Antibody variants against a DUF3127 domain-containing protein from Bacteroidota

The site on this protein poses a mixed chemical problem. Its strands and loops display aromatic rings among lysines, arginines and acidic side chains, so an antibody must cover greasy surface without stranding the charges beside it.

Target: METTAKLKKIFPIVTGQGKNGTWKKQELLFEIGGQYPKSLFGAIWGDKVDTTLLKEGNTLRLFFDIESREFNGRWYTDVKIWKLEPETGSTSSPLQDSPPVSDVAPDDLGYDPMDPLPF

Starting antibody Fv: VH: QVQLVQSGAEVKKPGASVKLSCKASGFISRYNLISWVRQAPGQGLEWMGEIDLNSGGTNYAQKFQGRVTITADTSTSTAYMELSSLRSEDTAVYYCARLQMYFYADSSHPDGVYFDSWGQGTLVTVSS VL: DIQMTQSPSSLSASVGDKVTITCHASQGISDLLAWYQQKPGKAPKPLIYAADILLSGVPSRFSGGGSGADYTLTISSLQPEDFATYYCQQLYNLPYTFGQGTKVEIK

Predicted structure:
């Protein structure tokens, strides 16, 4: 999924230790829409997304997935950002837009890269 | 990081009601659940109920159902707890606490849940 | 409701001692268990979540363990600042119940 949004707030990077190893998340608040602006709260996970474009006030093209998960009768919807681009890159460099990491299959690093295997 | 600041101490008579406030400031994630937890003098911690600041949805412990009302003002990031029909055994320090949850990308359940931020506590004294 | 039972209710120990506190849930809670430290007149402070994940800034002498319904908090070498009351809490099902607490006192 993709949209154009104005970056309103950059939250601190949060790291932790999960059951499947170390995780890293950075939450971002965006504004979308024209006459009646709406908020979009999303996150980037790990190191797969180029963060050099993260400056409050920037308008960016967001590429994201949406996933909902249930816990104790409540549904929690995540906006998982997997790519950022400038608002209008009339010529975006393929080397900048398509690092080898962006082609890494979800089965490669969507999980726990530090998970010890049973032997 | 989130800071929770509570309203001041209260002295009430039996049969009265009390309404406490808990203002959140600082970093706020989209998983914004505020709980109220009380502690009677010399006693342990007792979970009373919670509110989702995003939806206004509430859950209450059965012990307090019908006496407790938890509300929120999302424009000020403030949760409120009202306890009615006060008795002397309601004398306690009342805390608000923010529930932190972590979901890893491939997990159908949270990887961790805990109260990461606590208010300073509000003493409510109920005396005849 | 899931009942949480801590043991012991209190203990006396010397600086440098190893201290172990247990927490028993009335059913399995899938490691959704947190530990808190509380000093007199203060709000509880989180130490551990997910049974064994140490929070940032908590000294490494603290560790958690267990699974299913039985969990432990261990302080490997007790320090003067560790004299407090410790609580476990399950966060598996509503209501999110606490253990009754364990008071750790200096001998």
């Amino acid at each position: 999924m993709e949209t154009t949004a104005k970056l309103k707030k950059i939250f601190p990077i949060v790291t932790g230790q999960g059951k499947n190893g170390t995780w890293k998340k950075q939450e971002l608040l965006f504004e979308i829409g024209g006459q009646y602006p709406k908020s979009l709260f999303g996150a980037i996970w790990g190191d797969k997304v180029d963060t050099t474009l993260l400056k409050e006030g920037n308008t960016l093209r967001l590429f994201f997935d949406i996933e909902s998960r249930e816990f104790n009768g409540r549904w929690y919807t995540d906006v998982k950002i997997w790519k950022l681009e400038p608002e209008t890159g009339s010529t975006s460099s393929p080397l900048q837009d398509s690092p080898p990491v962006s082609d890494v299959a979800p089965d490669d690093l969507g999980y726990d890269p530090m998970d010890p295997l049973p032997f | 990081q989130v800071q929770l600041v509570q309203s001041g101490a209260e002295v009430k008579k039996p049969g009265a009601s009390v309404k406490l406030s808990c203002k959140a400031s600082g970093f706020i994630s989209r998983y914004n659940l505020i709980s109220w937890v009380r502690q009677a003098p010399g006693q342990g911690l007792e979970w009373m109920g919670e509110i989702d600041l995003n939806s206004g949805g509430t859950n209450y412990a059965q012990k307090f159902q019908g006496r407790v009302t938890i509300t929120a003002d999302t424009s000020t990031s403030t949760a409120y707890m009202e306890l009615s029909s006060l008795r002397s055994e309601d004398t306690a320090v009342y805390y608000c606490a923010r529930l932190q949850m972590y979901f890893y990308a491939d997990s159908s359940h949270p990887d961790g849940v805990y109260f990461d931020s606590w208010g300073q506590g509000t003493l409510v004294t109920v005396s005849s | 409701d899931i009942q949480m039972t801590q043991s012991p209710s209190s203990l006396s120990a010397s600086v440098g001692d190893k201290v172990t506190i247990t927490c028993h849930a009335s059913q399995g809670i899938s490691d959704l268990l947190a530990w808190y430290q509380q000093k007199p007149g203060k709000a509880p402070k989180p130490l551990i979540y997910a049974a064994d994940i140490l929070l940032s800034g908590v000294p490494s002498r603290f560790s958690g363990g267990g699974s299913g319904a039985d969990y432990t908090l261990t302080i490997s070498s007790l320090q003067p600042e560790d004299f407090a009351t410790y609580y476990c809490q399950q966060l598996y099902n509503l209501p999110y119940t606490f253990g009754q607490g364990t008071k750790v006192e200096i001998k």

HC and LC mark the antibody's heavy and light chains, each numbered sequentially, and residues with neither label belong to the target. Every structure and every verdict on binding here is computed, not measured. Each mutant is compared with the parent, the best design up to that point.

Mutant 1. Tryptophan in place of LC Tyr49, with isoleucine in place of LC Tyr92, is predicted to be neutral. The framework tyrosine only grazes Gly16, Gln17 and Trp23, whereas the larger indole rests against Trp23 in a shifted pose. LC residue 92, in CDR-L3, hydrogen-bonds to Asn72 through its backbone, which isoleucine does equally well. The starting design remains the parent.

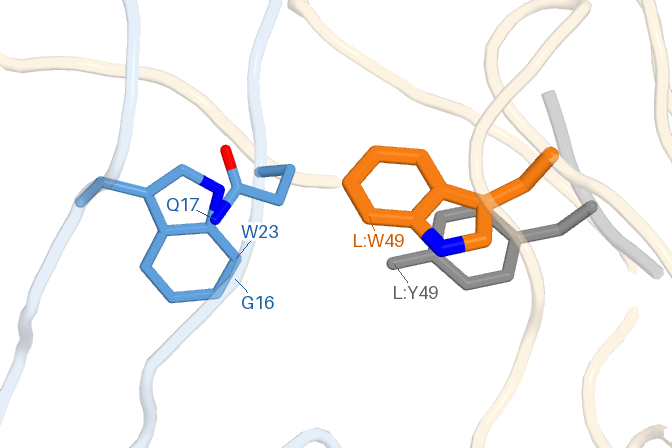
Tryptophan in place of LC Tyr49 near Gly16, Gln17 and Trp23, with the old side chain gray, the new one orange and target residues blue. Dashes in these pictures mark polar contacts in a single prediction; the text counts only contacts that most of the models share.

Mutant 2. Methionine in place of HC Phe27, glutamate in place of LC Asp31 and arginine in place of LC Tyr96 leave the modelled interaction about the same. The pose moves, HC residue 27 leaves Phe11 and Pro12, and LC residue 31 loses its salt bridge to Lys19. LC Arg96 keeps the hydrogen bond to Asn72 but brings positive charge near Arg74. The contacts do not explain why this costs so little, and the parent stands.

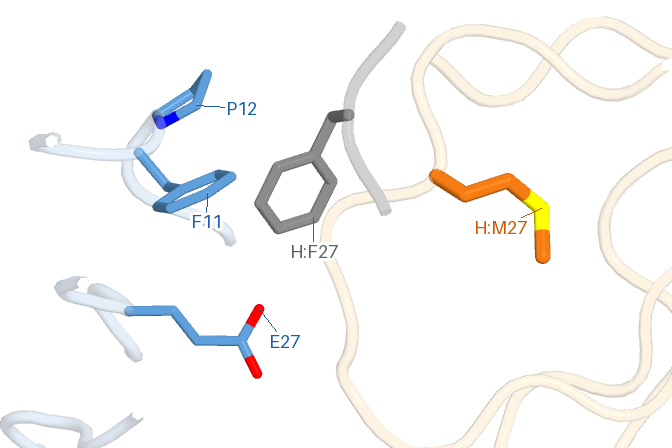
Methionine in place of HC Phe27, with Phe11, Pro12 and Glu27.

Mutant 3. With alanine in place of HC Arg30 and isoleucine in place of HC Met101, the modelled interaction gets stronger. In CDR-H1, the arginine's salt bridges to Glu27 and Asp78 disappear, while alanine still touches Phe41 and HC Ile28 takes over Phe11 from HC Phe27. In CDR-H3, isoleucine covers Phe71 and Tyr76 as methionine does. Shorter, less flexible side chains may fit these rings more easily, though neither edit is tested alone. Both pass into the new parent.

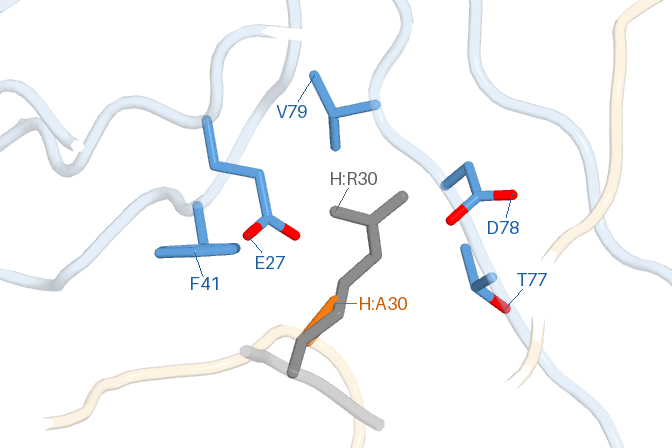
Alanine in place of HC Arg30, with Glu27, Phe41 and Asp78.

Mutant 4. Arginine in place of HC Ser107 and alanine in place of LC Tyr49 give a large predicted loss. The model cannot place this antibody reliably, so explanations rest on the parent. There the serine's backbone hydrogen-bonds to Arg69, which could repel a second arginine, and the tyrosine brushes Gln17 and Trp23. Both edits are dropped.

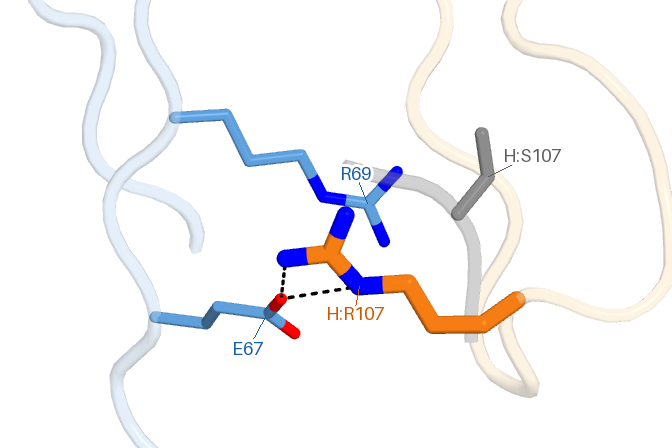
Arginine in place of HC Ser107, with Glu67 and Arg69.

Mutant 5. The calculation favors phenylalanine in place of HC Tyr102, proline in place of HC Ala105 and tyrosine in place of LC Leu32. The alanine only skims Arg69 and Lys80, but proline lies against Trp45 and makes a backbone hydrogen bond to Lys80, and its ring may also stiffen CDR-H3. LC Tyr32 meets Phe71 with a ring where leucine offers an aliphatic surface, and HC Val113 regains contact there. HC residue 102 goes from resting on Trp23 to lightly touching Trp23 and Lys25. The credit cannot be divided, and all three edits are carried forward.

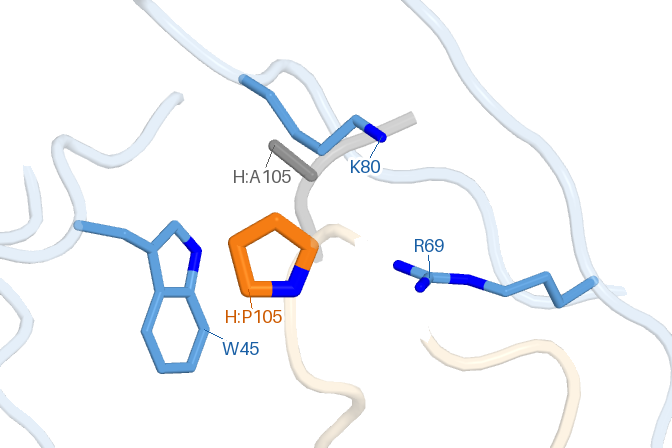
Proline in place of HC Ala105, with Trp45, Arg69 and Lys80.

Mutant 6. Serine in place of HC Gly26 plus glutamate in place of HC Phe102 is predicted to be deleterious. HC residue 26 has no lasting contact in either form. Glutamate forms a salt bridge with Lys25, and HC Asp111 gains a hydrogen bond to the Lys19 backbone. These polar contacts may not repay the removal of a ring beside Trp23, or glycine's flexibility may be missed. The parent is retained.

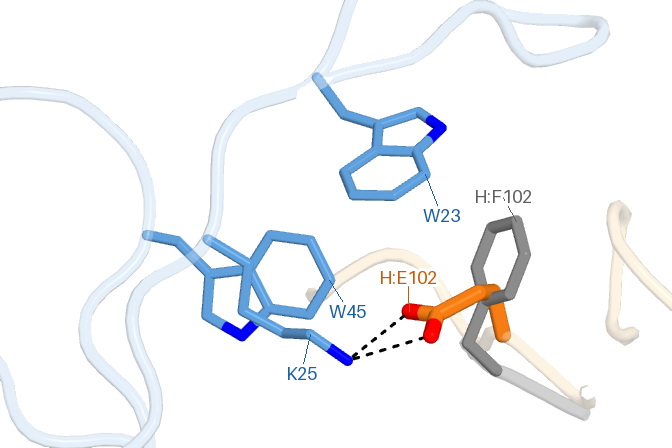
Glutamate in place of HC Phe102, with Trp23, Lys25 and Trp45.

Mutant 7. Valine in place of HC Phe102, tyrosine in place of HC Phe103 and phenylalanine in place of LC Tyr92 make binding much less likely, by the model. No dependable pose emerges. The parent's HC Phe103 sits against Arg69 and Tyr76, where an added hydroxyl may not fit, and valine removes the neighboring ring. LC residue 92, which bonds through its backbone, seems a weaker suspect. None of the edits is kept.

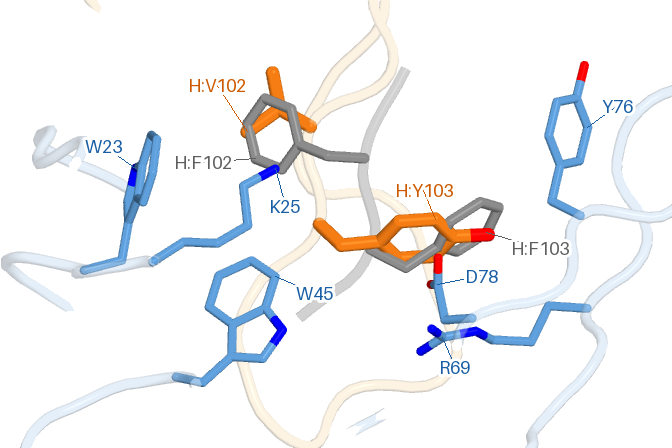
Valine in place of HC Phe102 and tyrosine in place of HC Phe103, laid onto the parent's pose near Trp23, Lys25, Arg69 and Tyr76.

Mutant 8. Methionine in place of HC Tyr31 and aspartate in place of HC Phe103 are strongly disfavored by the calculation. The placement is again uncertain. Both original rings contact Tyr76, and the tyrosine also hydrogen-bonds to Asp78. Aspartate could in principle pair with Arg69, but it cannot replace a broad nonpolar face. The parent stays.

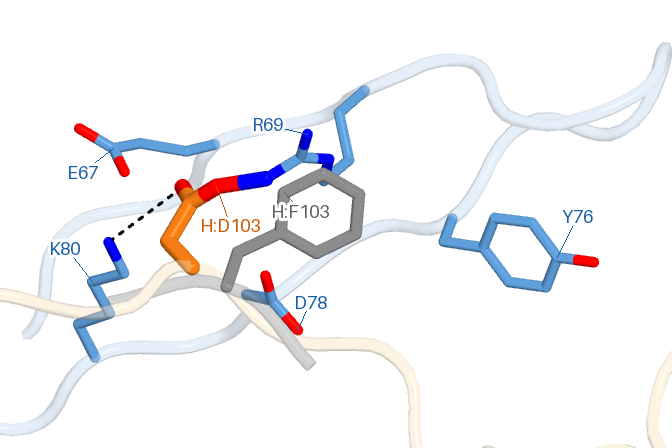
Aspartate in place of HC Phe103, with Arg69, Tyr76 and Asp78.

Mutant 9. With asparagine in place of HC Phe102 and glutamate in place of HC Ser107, the modelled interaction gets weaker. Asparagine hydrogen-bonds to Lys25, and glutamate reaches Asn20 while keeping the backbone bond to Arg69. However, HC Pro105 loses its bond to Lys80 and LC Leu94 leaves Asn72. As in mutant 6, a polar link to Lys25 appears to be a poor substitute for the ring. The edits are set aside.

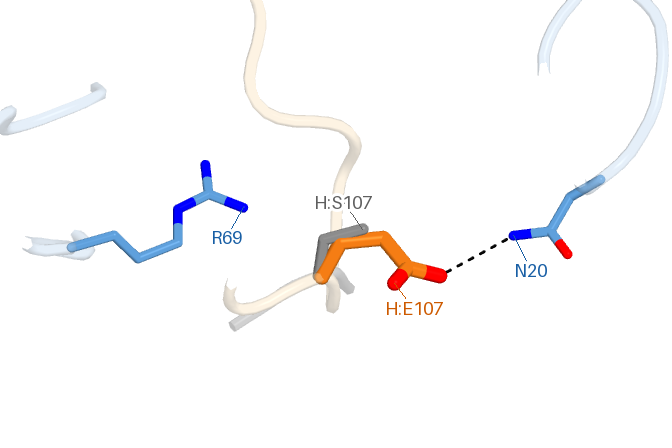
Glutamate in place of HC Ser107, with Asn20 and Arg69.

Mutant 10. Arginine in place of HC Gly26, phenylalanine in place of HC Tyr31 and tryptophan in place of LC Tyr49 bring a steep predicted loss. HC Phe31 still meets Tyr76 but has no hydroxyl for Asp78, and HC Arg26 finds no steady partner. In the altered pose, LC Trp49 contacts Phe119 and HC Phe102 reaches Trp45, while HC Ile28 and HC Ala30 leave Phe41. Since mutant 1 tolerates the tryptophan, suspicion leans toward the CDR-H1 edits. The parent is unchanged.

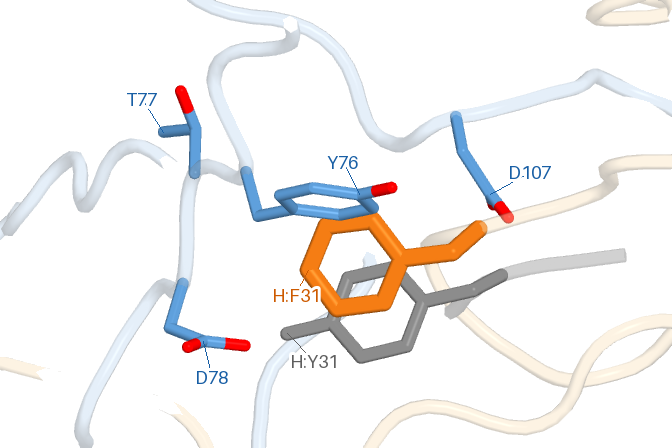
Phenylalanine in place of HC Tyr31, with Tyr76, Thr77 and Asp78.

Mutant 11. Leucine in place of HC Phe27, tyrosine in place of HC Ser107 and alanine in place of HC Pro110 are predicted to be highly deleterious. HC residue 27 is out of steady contact before and after. Tyrosine lies along Arg69 and hydrogen-bonds to Glu67, but the backbone bonds to Arg69 and Lys80 are gone, and alanine gives up proline's contact with Phe71. The pose changes, bringing HC Phe103 to Phe71 and HC Asp111 into a salt bridge with Arg69. The loop's original shape probably matters more than these additions, and the mutant is discarded.

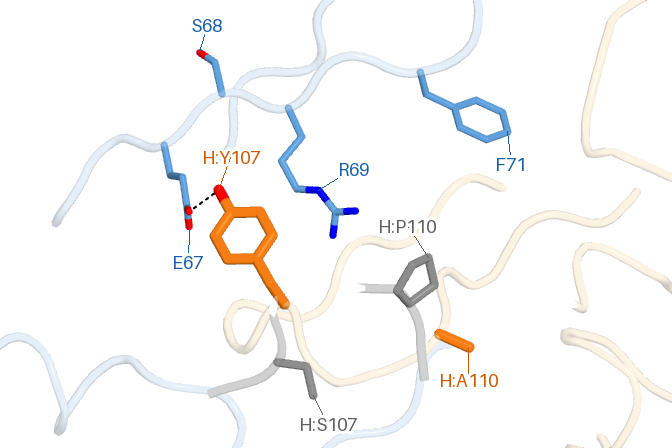
Tyrosine in place of HC Ser107 and alanine in place of HC Pro110, with Glu67, Arg69 and Phe71.

Mutant 12. Histidine in place of HC Val113 and phenylalanine in place of LC Ile53 make the modelled interaction much weaker. Histidine keeps valine's contact with Phe71, and the CDR-L2 ring spreads from Gly18 onto Gln17 and Trp23. The antibody resettles, and CDR-H3 gains packing on Trp45, Phe71 and Lys80. Yet HC Ile28 leaves Phe41, HC Pro110 leaves Phe71 and HC Ser107 loses its bond to Arg69. The added bulk may push the loops out of register, and neither edit survives.

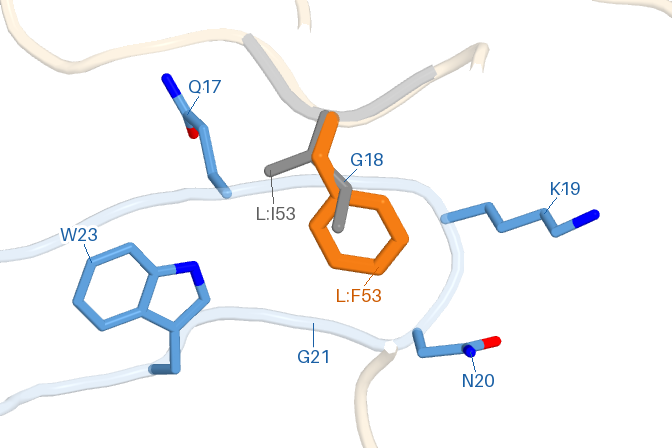
Phenylalanine in place of LC Ile53 near Gln17, Gly18 and Trp23, with the parent laid onto the new pose.

Mutant 13. Tyrosine in place of LC Asp52 and tryptophan in place of LC Tyr92 produce no clear predicted change. The aspartate's salt bridge to Lys19 is lost, suggesting that it is dispensable. Tryptophan preserves the backbone bond to Asn72, as isoleucine does in mutant 1. The parent carries on.

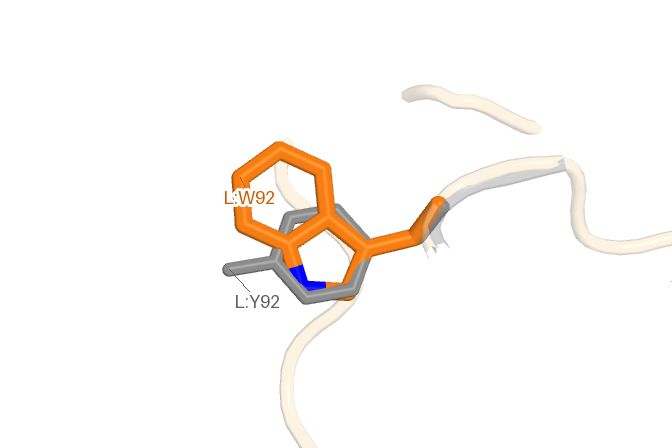
Tryptophan in place of LC Tyr92, with the parent laid onto the new pose and no target residue near enough to draw.

Mutant 14. Leucine in place of HC Ile28, tyrosine in place of HC Val113 and serine in place of LC Ala51 are heavily disfavored by the calculation. Leucine keeps Phe11 but loses Phe41, and LC residue 51 has no persistent contact either way. Tyrosine still touches Phe71, but the pose moves, HC Ile101 leaves that ring and LC Leu94 leaves Asn72. HC Ala30 gains a backbone bond to Glu27. Together with mutant 12, this hints that a ring at HC position 113 crowds the pocket around Phe71. The parent is kept.

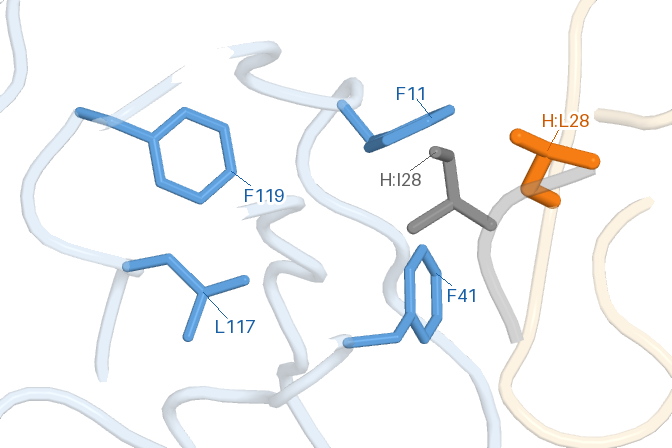
Leucine in place of HC Ile28, with Phe11 and Phe41.

Mutant 15. Phenylalanine in place of HC Tyr104 and glutamine in place of LC Asp31 yield a predicted gain. The ring still contacts Trp23 and Trp45, and the backbone still bonds to Arg69. Glutamine trades the Lys19 salt bridge for a glancing touch. Shedding a hydroxyl and a charge may lower the cost of stripping away water, but the contacts do not account for the gain. Both edits are adopted.

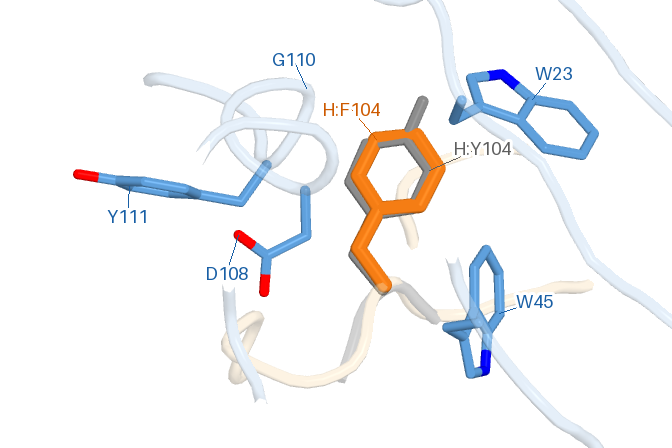
Phenylalanine in place of HC Tyr104 near Trp23 and Trp45, with the parent laid onto the new pose.

Mutant 15 is the best design overall, with a confidently modelled interface and far stronger predicted binding than the starting antibody. It carries HC Ala30, Ile101, Phe102, Phe104 and Pro105, together with LC Gln31 and Tyr32.

Final Fv: VH: QVQLVQSGAEVKKPGASVKLSCKASGFISAYNLISWVRQAPGQGLEWMGEIDLNSGGTNYAQKFQGRVTITADTSTSTAYMELSSLRSEDTAVYYCARLQIFFFPDSSHPDGVYFDSWGQGTLVTVSS VL: DIQMTQSPSSLSASVGDKVTITCHASQGISQYLAWYQQKPGKAPKPLIYAADILLSGVPSRFSGGGSGADYTLTISSLQPEDFATYYCQQLYNLPYTFGQGTKVEIK

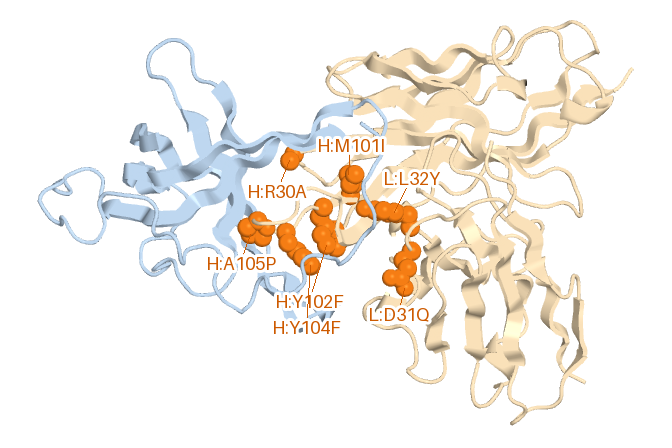
The final complex, with the target pale blue, the antibody pale orange and side chains that differ from the start as orange spheres.

The predictions favor a largely nonpolar CDR-H3 fitted to the target's rings, with the caveat that every edit is tested alongside others. They favor phenylalanines at HC 102 to 104 against Trp23, Trp45, Arg69 and Tyr76, and proline at HC 105 against Trp45. Around Phe71 they favor compact HC Ile101, Pro110 and Val113, joined by LC Tyr32. In CDR-H1, HC Ile28 and Ala30 cover Phe41, while HC Tyr31 supplies a ring for Tyr76 and a hydroxyl for Asp78. Backbone bonds to Arg69, Lys80 and Asn72 persist in the best design, as does the untested pairing of HC Glu50 and Asp52 with Arg74.

Salt bridges from HC 30, LC 31 and LC 52 appear optional, and LC 92 accepts varied side chains. The calculation disfavors mutants that remove the ring at HC 102, alter HC Tyr31 or Phe103, enlarge HC Ser107 or put a ring at HC 113, even when they form new contacts.